Shaping a nanobody against bacterial glycine cleavage system protein H

The site on this bacterial glycine cleavage system protein H poses a mixed chemical problem. It offers a strand whose backbone can take hydrogen bonds, a nonpolar surface of valine, proline and phenylalanine, and a scattering of lysines and arginines. A binder has to cover the greasy parts while keeping the polar groups satisfied. The effects on binding described here, like the structures behind them, come from computation and have not been measured at the bench.

Target sequence: MMEKKVVRVLVDATTGPTVSIGQKVKRGQVVGRFPDGSSVTSPVSGIVKACTFDADKHLLCLFIEKESPPGTNSS

Starting nanobody: QVQLVESGGGLVQAGGSLRLSCAASRRTSRFFNMAWFRQAPGKEREFVAKISSSGGSTTYGDSVKGRFTISRDNAEYLVYLQMDSLKPEDTAVYYCAATYADTDDFDESMFSYWGQGTQVTVSS

Backbone model:
Amino acid sequence: MMEKKVVRVLVDATTGPTVSIGQKVKRGQVVGRFPDGSSVTSPVSGIVKACTFDADKHLLCLFIEKESPPGTNSS
Amino acid sequence: QVQLVESGGGLVQAGGSLRLSCAASRRTSRFFNMAWFRQAPGKEREFVAKISSSGGSTTYGDSVKGRFTISRDNAEYLVYLQMDSLKPEDTAVYYCAATYADTDDFDESMFSYWGQGTQVTVSS
């Protein structure tokens, strides 16, 4: 079973995201804004993998791959 | 900035009912997945209920299933928690939480926006 977790985050399509595909983001980092001044923040630390248009909501959907905790047995 | 404000908390006798409300400060709140969490003194914050942005999907914590109902009114930017058959163990601070993340997780870490909480006290 796959254990990778991708979180989808909706941002305003007109204003657009404040981050780029491939960018590392931290939990709580602003990734977009709505025109009314609302900020959209990432709920996770991870890497932006994709950005797609959601026609039903007229929003962009950021796909953020959640960062795994560091291992304890590295050599 | 998005603000969430809970209301409707208070003191109620066991077996009674309360209805909590969560008001969002922005019209973009219609895109939120919304949830209620609660925290009793000395305990971890516990998932209570979640409702999708459309209102078509609801999920409840096992301890409240059958007694609590989550609903939303997107025209008013409100989310409700109807709490029936209240027990002393329901005593907690209840938090409204929201996220633009589209996820099926009940994990509180997926919710980016939190209200300040409203106290619910159920006396015997």
């Amino acid at each position: 079973m796959m254990e990778k977790k991708v979180v989808r985050v909706l941002v305003d399509a007109t204003t657009g995201p404040t981050v780029s595909i491939g960018q590392k983001v931290k939990r709580g980092q602003v990734v977009g804004r709505f025109p009314d001044g609302s900020s959209v923040t990432s709920p996770v630390s991870g890497i932006v993998k994709a950005c797609t248009f959601d026609a039903d909501k007229h929003l962009l959907c950021l796909f953020i791959e959640k960062e795994s905790p560091p291992g304890t047995n590295s050599s | 900035q998005v603000q969430l404000v809970e209301s409707g908390g208070g003191l109620v006798q066991a077996g009674g009912s309360l209805r909590l409300s969560c008001a969002a400060s922005r019209r973009t709140s219609r895109f939120f997945n919304m949830a209620w969490f609660r925290q009793a003194p000395g305990k971890e914050r516990e998932f209570v209920a979640k409702i999708s942005s459309s209102g078509g999907s609801t999920t409840y914590g096992d301890s409240v299933k059958g007694r609590f109902t989550i609903s939303r009114d997107n025209a008013e930017y409100l989310v409700y928690l109807q709490m029936d058959s209240l027990k002393p163990e329901d005593t907690a601070v209840y938090y409204c939480a929201a996220t633009y993340a589209d996820t099926d997780d009940f994990d509180e870490s997926m919710f980016s926006y939190w209200g300040q909480g409203t106290q619910v006290t159920v006396s015997s």

Residues are numbered sequentially along each chain, not by an antibody scheme. The starting nanobody leans on CDR3, where Y100 and D102 make backbone hydrogen bonds with the target's L10 and R8, and D105 forms a salt bridge with the target's K5. From CDR1, T28 and F31 rest against the target's F34. Each trial alters the running best, which at first is this starting design.

When D102->K is introduced in CDR3, the predicted complex is weaker. Besides its backbone hydrogen bond, the aspartate packs against the target's R8 and forms a salt bridge with it. Lysine cannot make that bridge, which may matter in this design, but the variant has no reliable modelled pose in which to check.

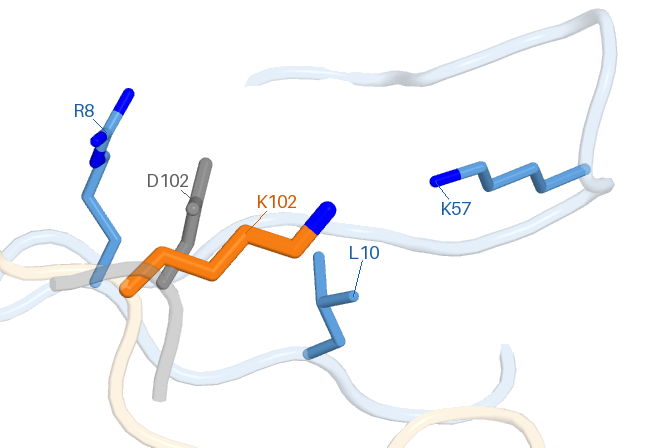
D102->K beside the target's R8, L10 and K57, with the old side chain gray, the new one orange and target residues blue. These views use one predicted model apiece and draw its polar contacts as dashes; the discussion ignores those that don't recur across predictions.

The predicted affinity conferred by S112->D trails that of the running best. This CDR3 serine only grazes the target's T41 and P43. The aspartate's placement is uncertain, though a carboxylate could be costly to desolvate beside residues that offer no countercharge.

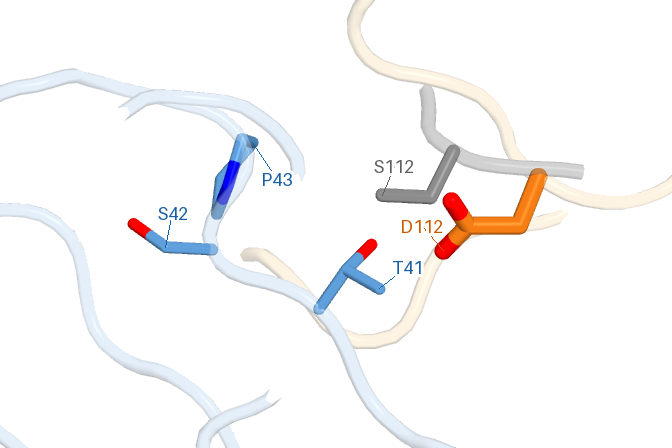
S112->D with the target's T41, S42 and P43.

In silico, the D102->G variant's affinity declines relative to the running best. Glycine could in principle keep the backbone hydrogen bond to the target's R8, but it has no side chain for packing or charge pairing, and it makes a loop more flexible. No dependable structure emerges to separate these effects.

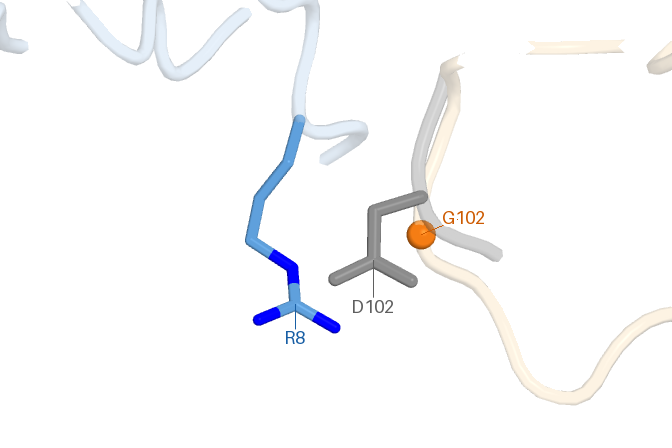
D102->G next to the target's R8.

Introducing D102->Y is expected to lower binding to the target. An aromatic ring can stack on an arginine, yet nothing shows it doing so on the target's R8, since the binding mode is unresolved. In the starting design, then, aspartate fares better than a positive, a minimal or an aromatic replacement.

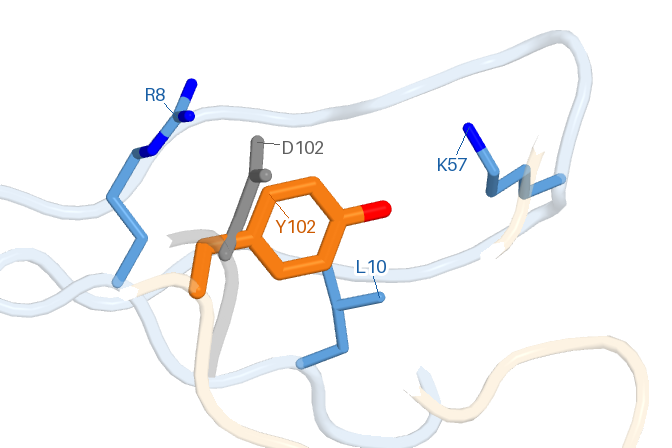
D102->Y with the target's R8, L10 and K57.

Introducing A101->M, T103->S, D105->Y and Y113->F together into CDR3 decreases the binder's computed affinity. Beforehand, A101 brushes the target's V7, R8, V9 and P43, and T103 has no lasting contact. D105 pairs with the target's K5, and Y113 hydrogen-bonds to the backbone of the target's S39. The set removes both that charge and that hydroxyl, but the new pose is uncertain and no single change can be blamed.

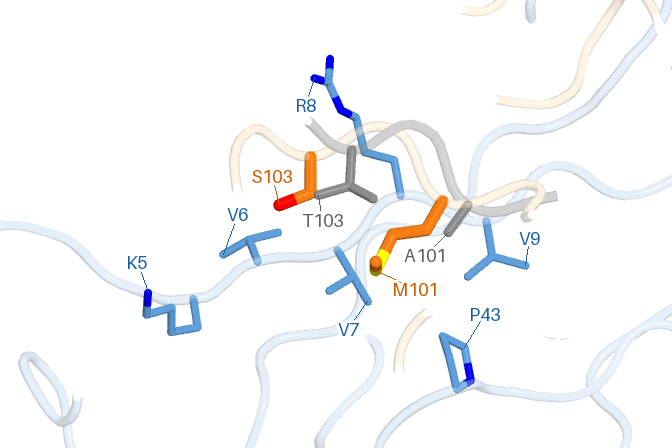
A101->M and T103->S, with the target's K5, V6, V7, R8, V9 and P43.

Modeling suggests that, upon M110->I, the binder retains about the same affinity. This CDR3 methionine lies against the target's V44, and another nonpolar side chain might serve similarly, although the isoleucine cannot be placed with confidence. With no gain, methionine stays.

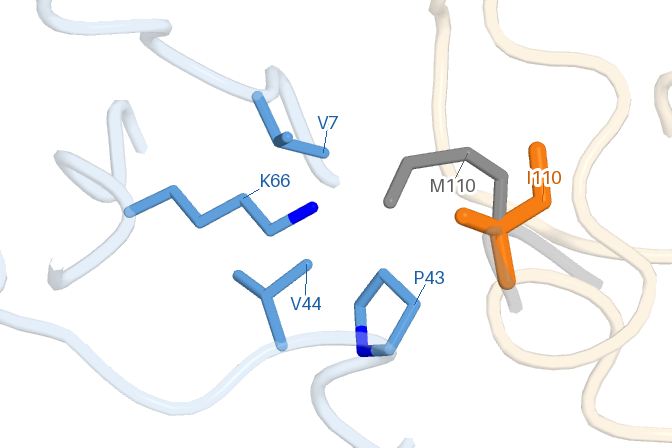
M110->I among the target's V7, P43, V44 and K66.

When Y100->R is introduced, the modelled complex is weaker. The tyrosine packs against the target's F34 and V40 while its backbone pairs with the target's L10. The arginine variant yields no trustworthy pose, but a flexible, charged side chain seems a poor substitute for a ring on that nonpolar surface.

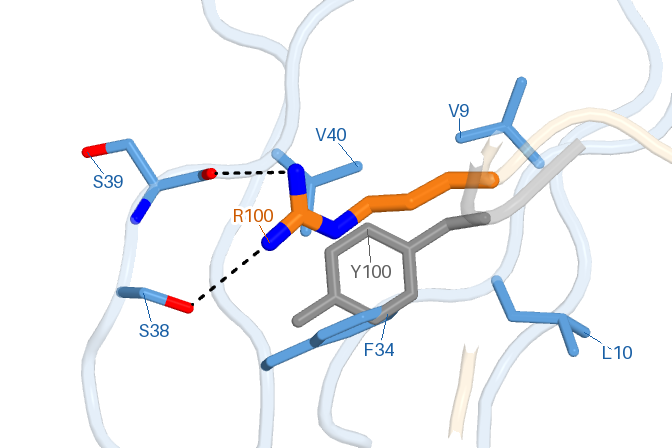
Y100->R with the target's V9, L10, F34, S38, S39 and V40.

The predicted affinity conferred by F32->L, A101->V, T103->S and S109->D together exceeds that of the running best, and all four are carried forward. In CDR1, L32 packs against the target's F34, where the phenylalanine had no stable contact. In CDR3, V101 settles on the target's P43, which alanine only brushed, and S103 lightly touches the target's V7. D109 turns serine's glancing contact with the target's R27 into a salt bridge. The binder's M110 also shifts from the target's V44 to P43. Added nonpolar packing and a new charge pair are both plausible sources of the gain, which this trial cannot divide among the changes.

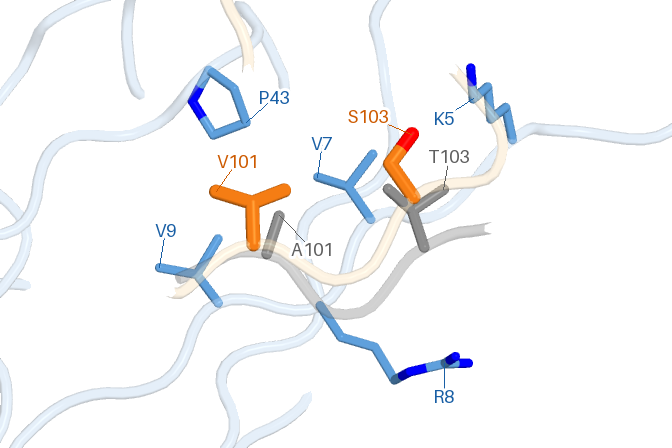
A101->V and T103->S, with the target's K5, V7, R8, V9 and P43.

In silico, the L32->F variant's affinity falls below the new running best. This reversal isolates one of the four changes and shows that leucine contributes in this setting. The variant's geometry is uncertain, but phenylalanine made no stable contact in the starting design either, so leucine probably fits against the target's F34 in a way the larger, flat ring does not.

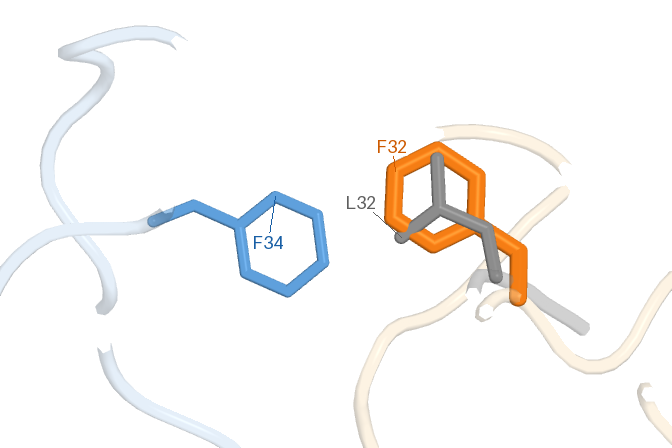
L32->F beside the target's F34.

Introducing L32->H is predicted to lower binding. Histidine puts another ring, this time a polar one, in place of the leucine that lies on the target's F34. It too leaves the pose unsettled, and the two results together suggest a preference for an aliphatic side chain here.

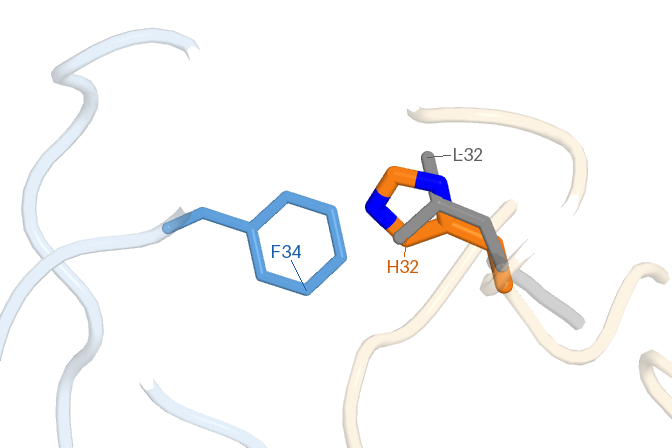
L32->H beside the target's F34.

Introducing V101->D into the binder decreases its computed affinity by a large margin. The valine sits on the target's P43, close to the target's V7 and V9. There is no credible model of the new complex, but the likely cost is that of pushing a charge into a nonpolar spot, one that the nearby R8 of the target does not appear to offset.

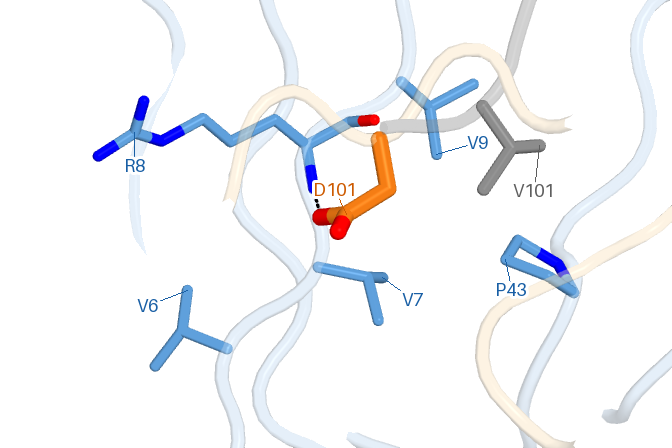
V101->D with the target's V6, V7, R8, V9 and P43.

Modeling suggests that, upon Y100->D, the binder loses a great deal of affinity. In the running best, the tyrosine packs against the target's V9, F34 and V40, hydrogen-bonds to both the side chain and backbone of the target's T41, and keeps its backbone pairing with L10. A short, charged aspartate could hardly do all that, and the variant finds no convincing pose.

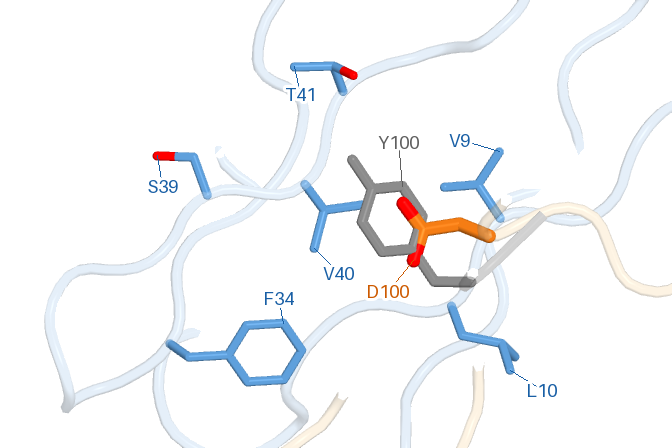
Y100->D with the target's V9, L10, F34, S39, V40 and T41.

When D102->K is introduced into the present running best, the predicted complex is tighter, and the change is kept. The salt bridge to the target's R8 goes, but the backbone hydrogen bond and the packing on R8 remain, and the long lysine side chain also reaches the target's L10. The same change was unfavorable in the starting design. Perhaps the four intervening changes hold the loop well enough that extra packing now outweighs the charge pair.

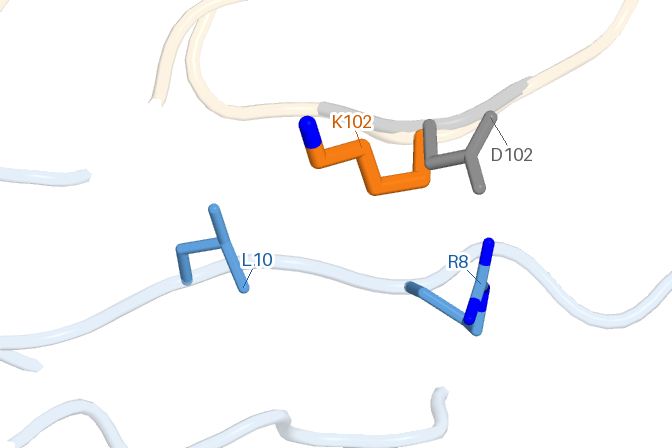
D102->K with the target's R8 and L10.

The computed affinity conferred by F31->L trails that of the running best by a long way. This CDR1 phenylalanine spans the target's F34, K57 and L59. Leucine keeps F34 and picks up the target's P35, but lets go of K57 and L59. That shorter reach may be what costs it in this particular design.

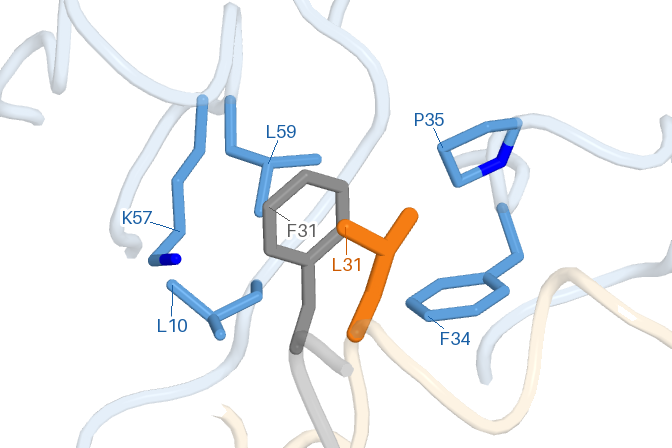
F31->L with the target's L10, F34, P35, K57 and L59.

In silico, the N33->T variant's affinity improves over the running best, and threonine is carried forward. Neither side chain at this CDR1 position makes a persistent contact with the target, so the contacts do not explain the gain. A beta-branched residue might steady the loop that presents the binder's F31 and L32, but that is conjecture.

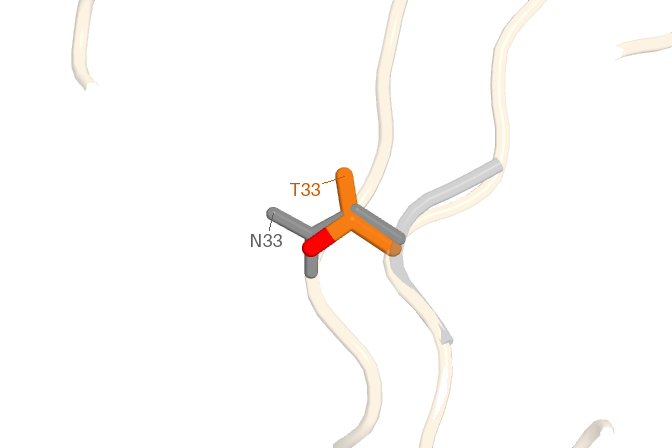
N33->T, with no target residue close enough to be drawn.

Introducing Y100->R into this design is expected to lower binding sharply. The tyrosine still covers the target's V9, F34 and V40 and hydrogen-bonds to T41, and arginine again gives no reliable pose. Both signs of charge have now fared poorly here, which suggests that the surface needs the ring's nonpolar bulk.

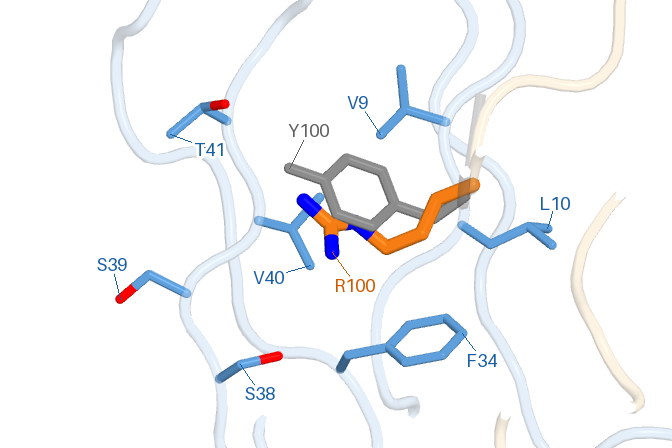
Y100->R with the target's V9, L10, F34, S38, S39, V40 and T41.

Introducing V101->A, K102->D, D107->S and D109->S together greatly decreases the binder's predicted affinity. A101 still touches the target's P43, though with less bulk. D102 regains the salt bridge to the target's R8 but does not reach L10. Position 107 has no lasting contact either way, and S109 replaces the salt bridge to the target's R27 with a backbone hydrogen bond.

The effects spread beyond these CDR3 positions. The binder's M110 gains contact with the target's V7, while its V2, T28 and L32 lose their hold on the target's D36, P35 and F34, respectively. That looks like a shift of the whole binder, which cannot be pinned on one change. Restoring the R8 salt bridge is evidently not enough to compensate.

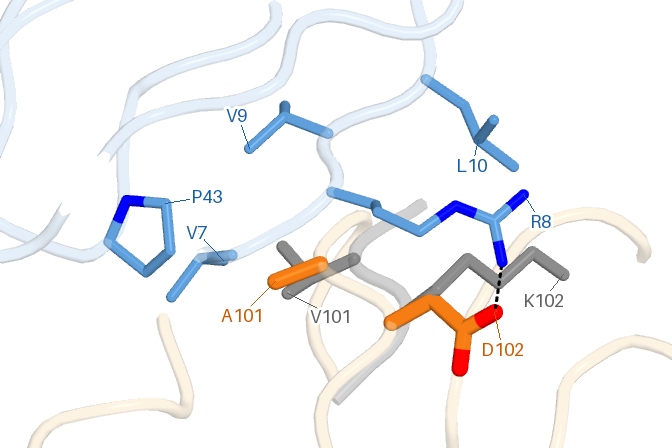
K102->D and V101->A, with the target's V7, R8, V9, L10 and P43.

Modeling suggests that, upon F31->L in the current running best, the binder gains affinity, so the leucine is adopted. It again gives up the target's L59 and packs on F34 and P35, but this time it keeps K57. The binder's T28 adds packing on the target's D36, and S53 in CDR2 gains a hydrogen bond to K57. The binder's K102 also comes close to K57, a potentially repulsive pairing. The only sequence difference from the earlier F31->L trial is T33, so the threonine may let CDR1 settle in a way that suits leucine.

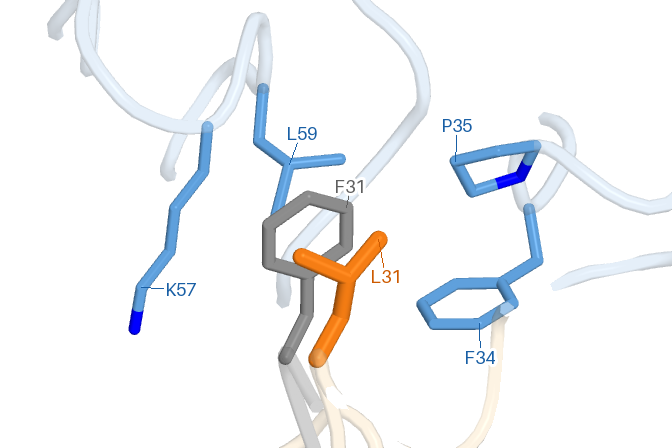
F31->L with the target's F34, P35, K57 and L59.

When Y113->W is introduced, the modelled complex is weaker. By this stage the CDR3 tyrosine hydrogen-bonds to the target's S38. Tryptophan gives that up and packs against the target's F34 instead. Since several binder residues already cover F34, more packing there may be worth less than the lost polar contact.

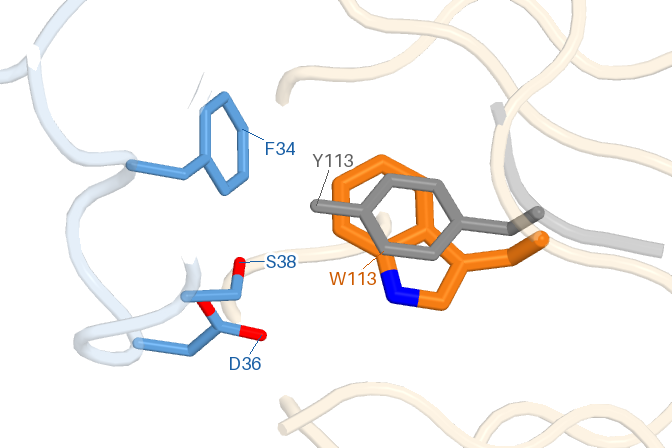
Y113->W with the target's F34, D36 and S38.

The best design overall carries F31->L, F32->L, N33->T, A101->V, D102->K, T103->S and S109->D. Its predicted binding is far better than that of the starting nanobody, although confidence in the modelled interface is only moderate.

Final nanobody: QVQLVESGGGLVQAGGSLRLSCAASRRTSRLLTMAWFRQAPGKEREFVAKISSSGGSTTYGDSVKGRFTISRDNAEYLVYLQMDSLKPEDTAVYYCAATYVKSDDFDEDMFSYWGQGTQVTVSS

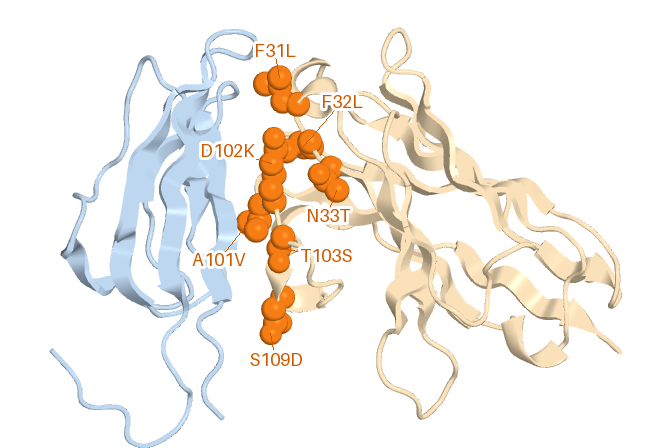
The whole final complex, with the target pale blue, the binder pale orange and the side chains that differ from the start as orange spheres.

For this target, the predictions favor a CDR3 that pairs its backbone with the target's R8 and L10 and puts nonpolar side chains on the adjoining surface. They favor tyrosine at binder position 100, covering the target's V9, F34 and V40 and hydrogen-bonding to T41, and a compact hydrophobe such as valine at 101 against P43. Methionine at 110 extends that cover, and isoleucine did about as well in the starting design. In CDR1 they favor leucine at 32 against the target's F34, with threonine at 33. The best model also keeps aspartates at 105 and 109, opposite the target's K5 and R27, though neither was tested alone, and tyrosine at 113 bonded to S38.

The predictions disfavor a charge at binder position 100, aspartate at 101 or 112, phenylalanine or histidine at 32, and tryptophan at 113. At 31 and 102 the preference depends on the rest of the binder: leucine at 31 is favored only once T33 is present, and lysine at 102 only after the changes at 32, 101, 103 and 109. Both positions are worth revisiting whenever their surroundings change.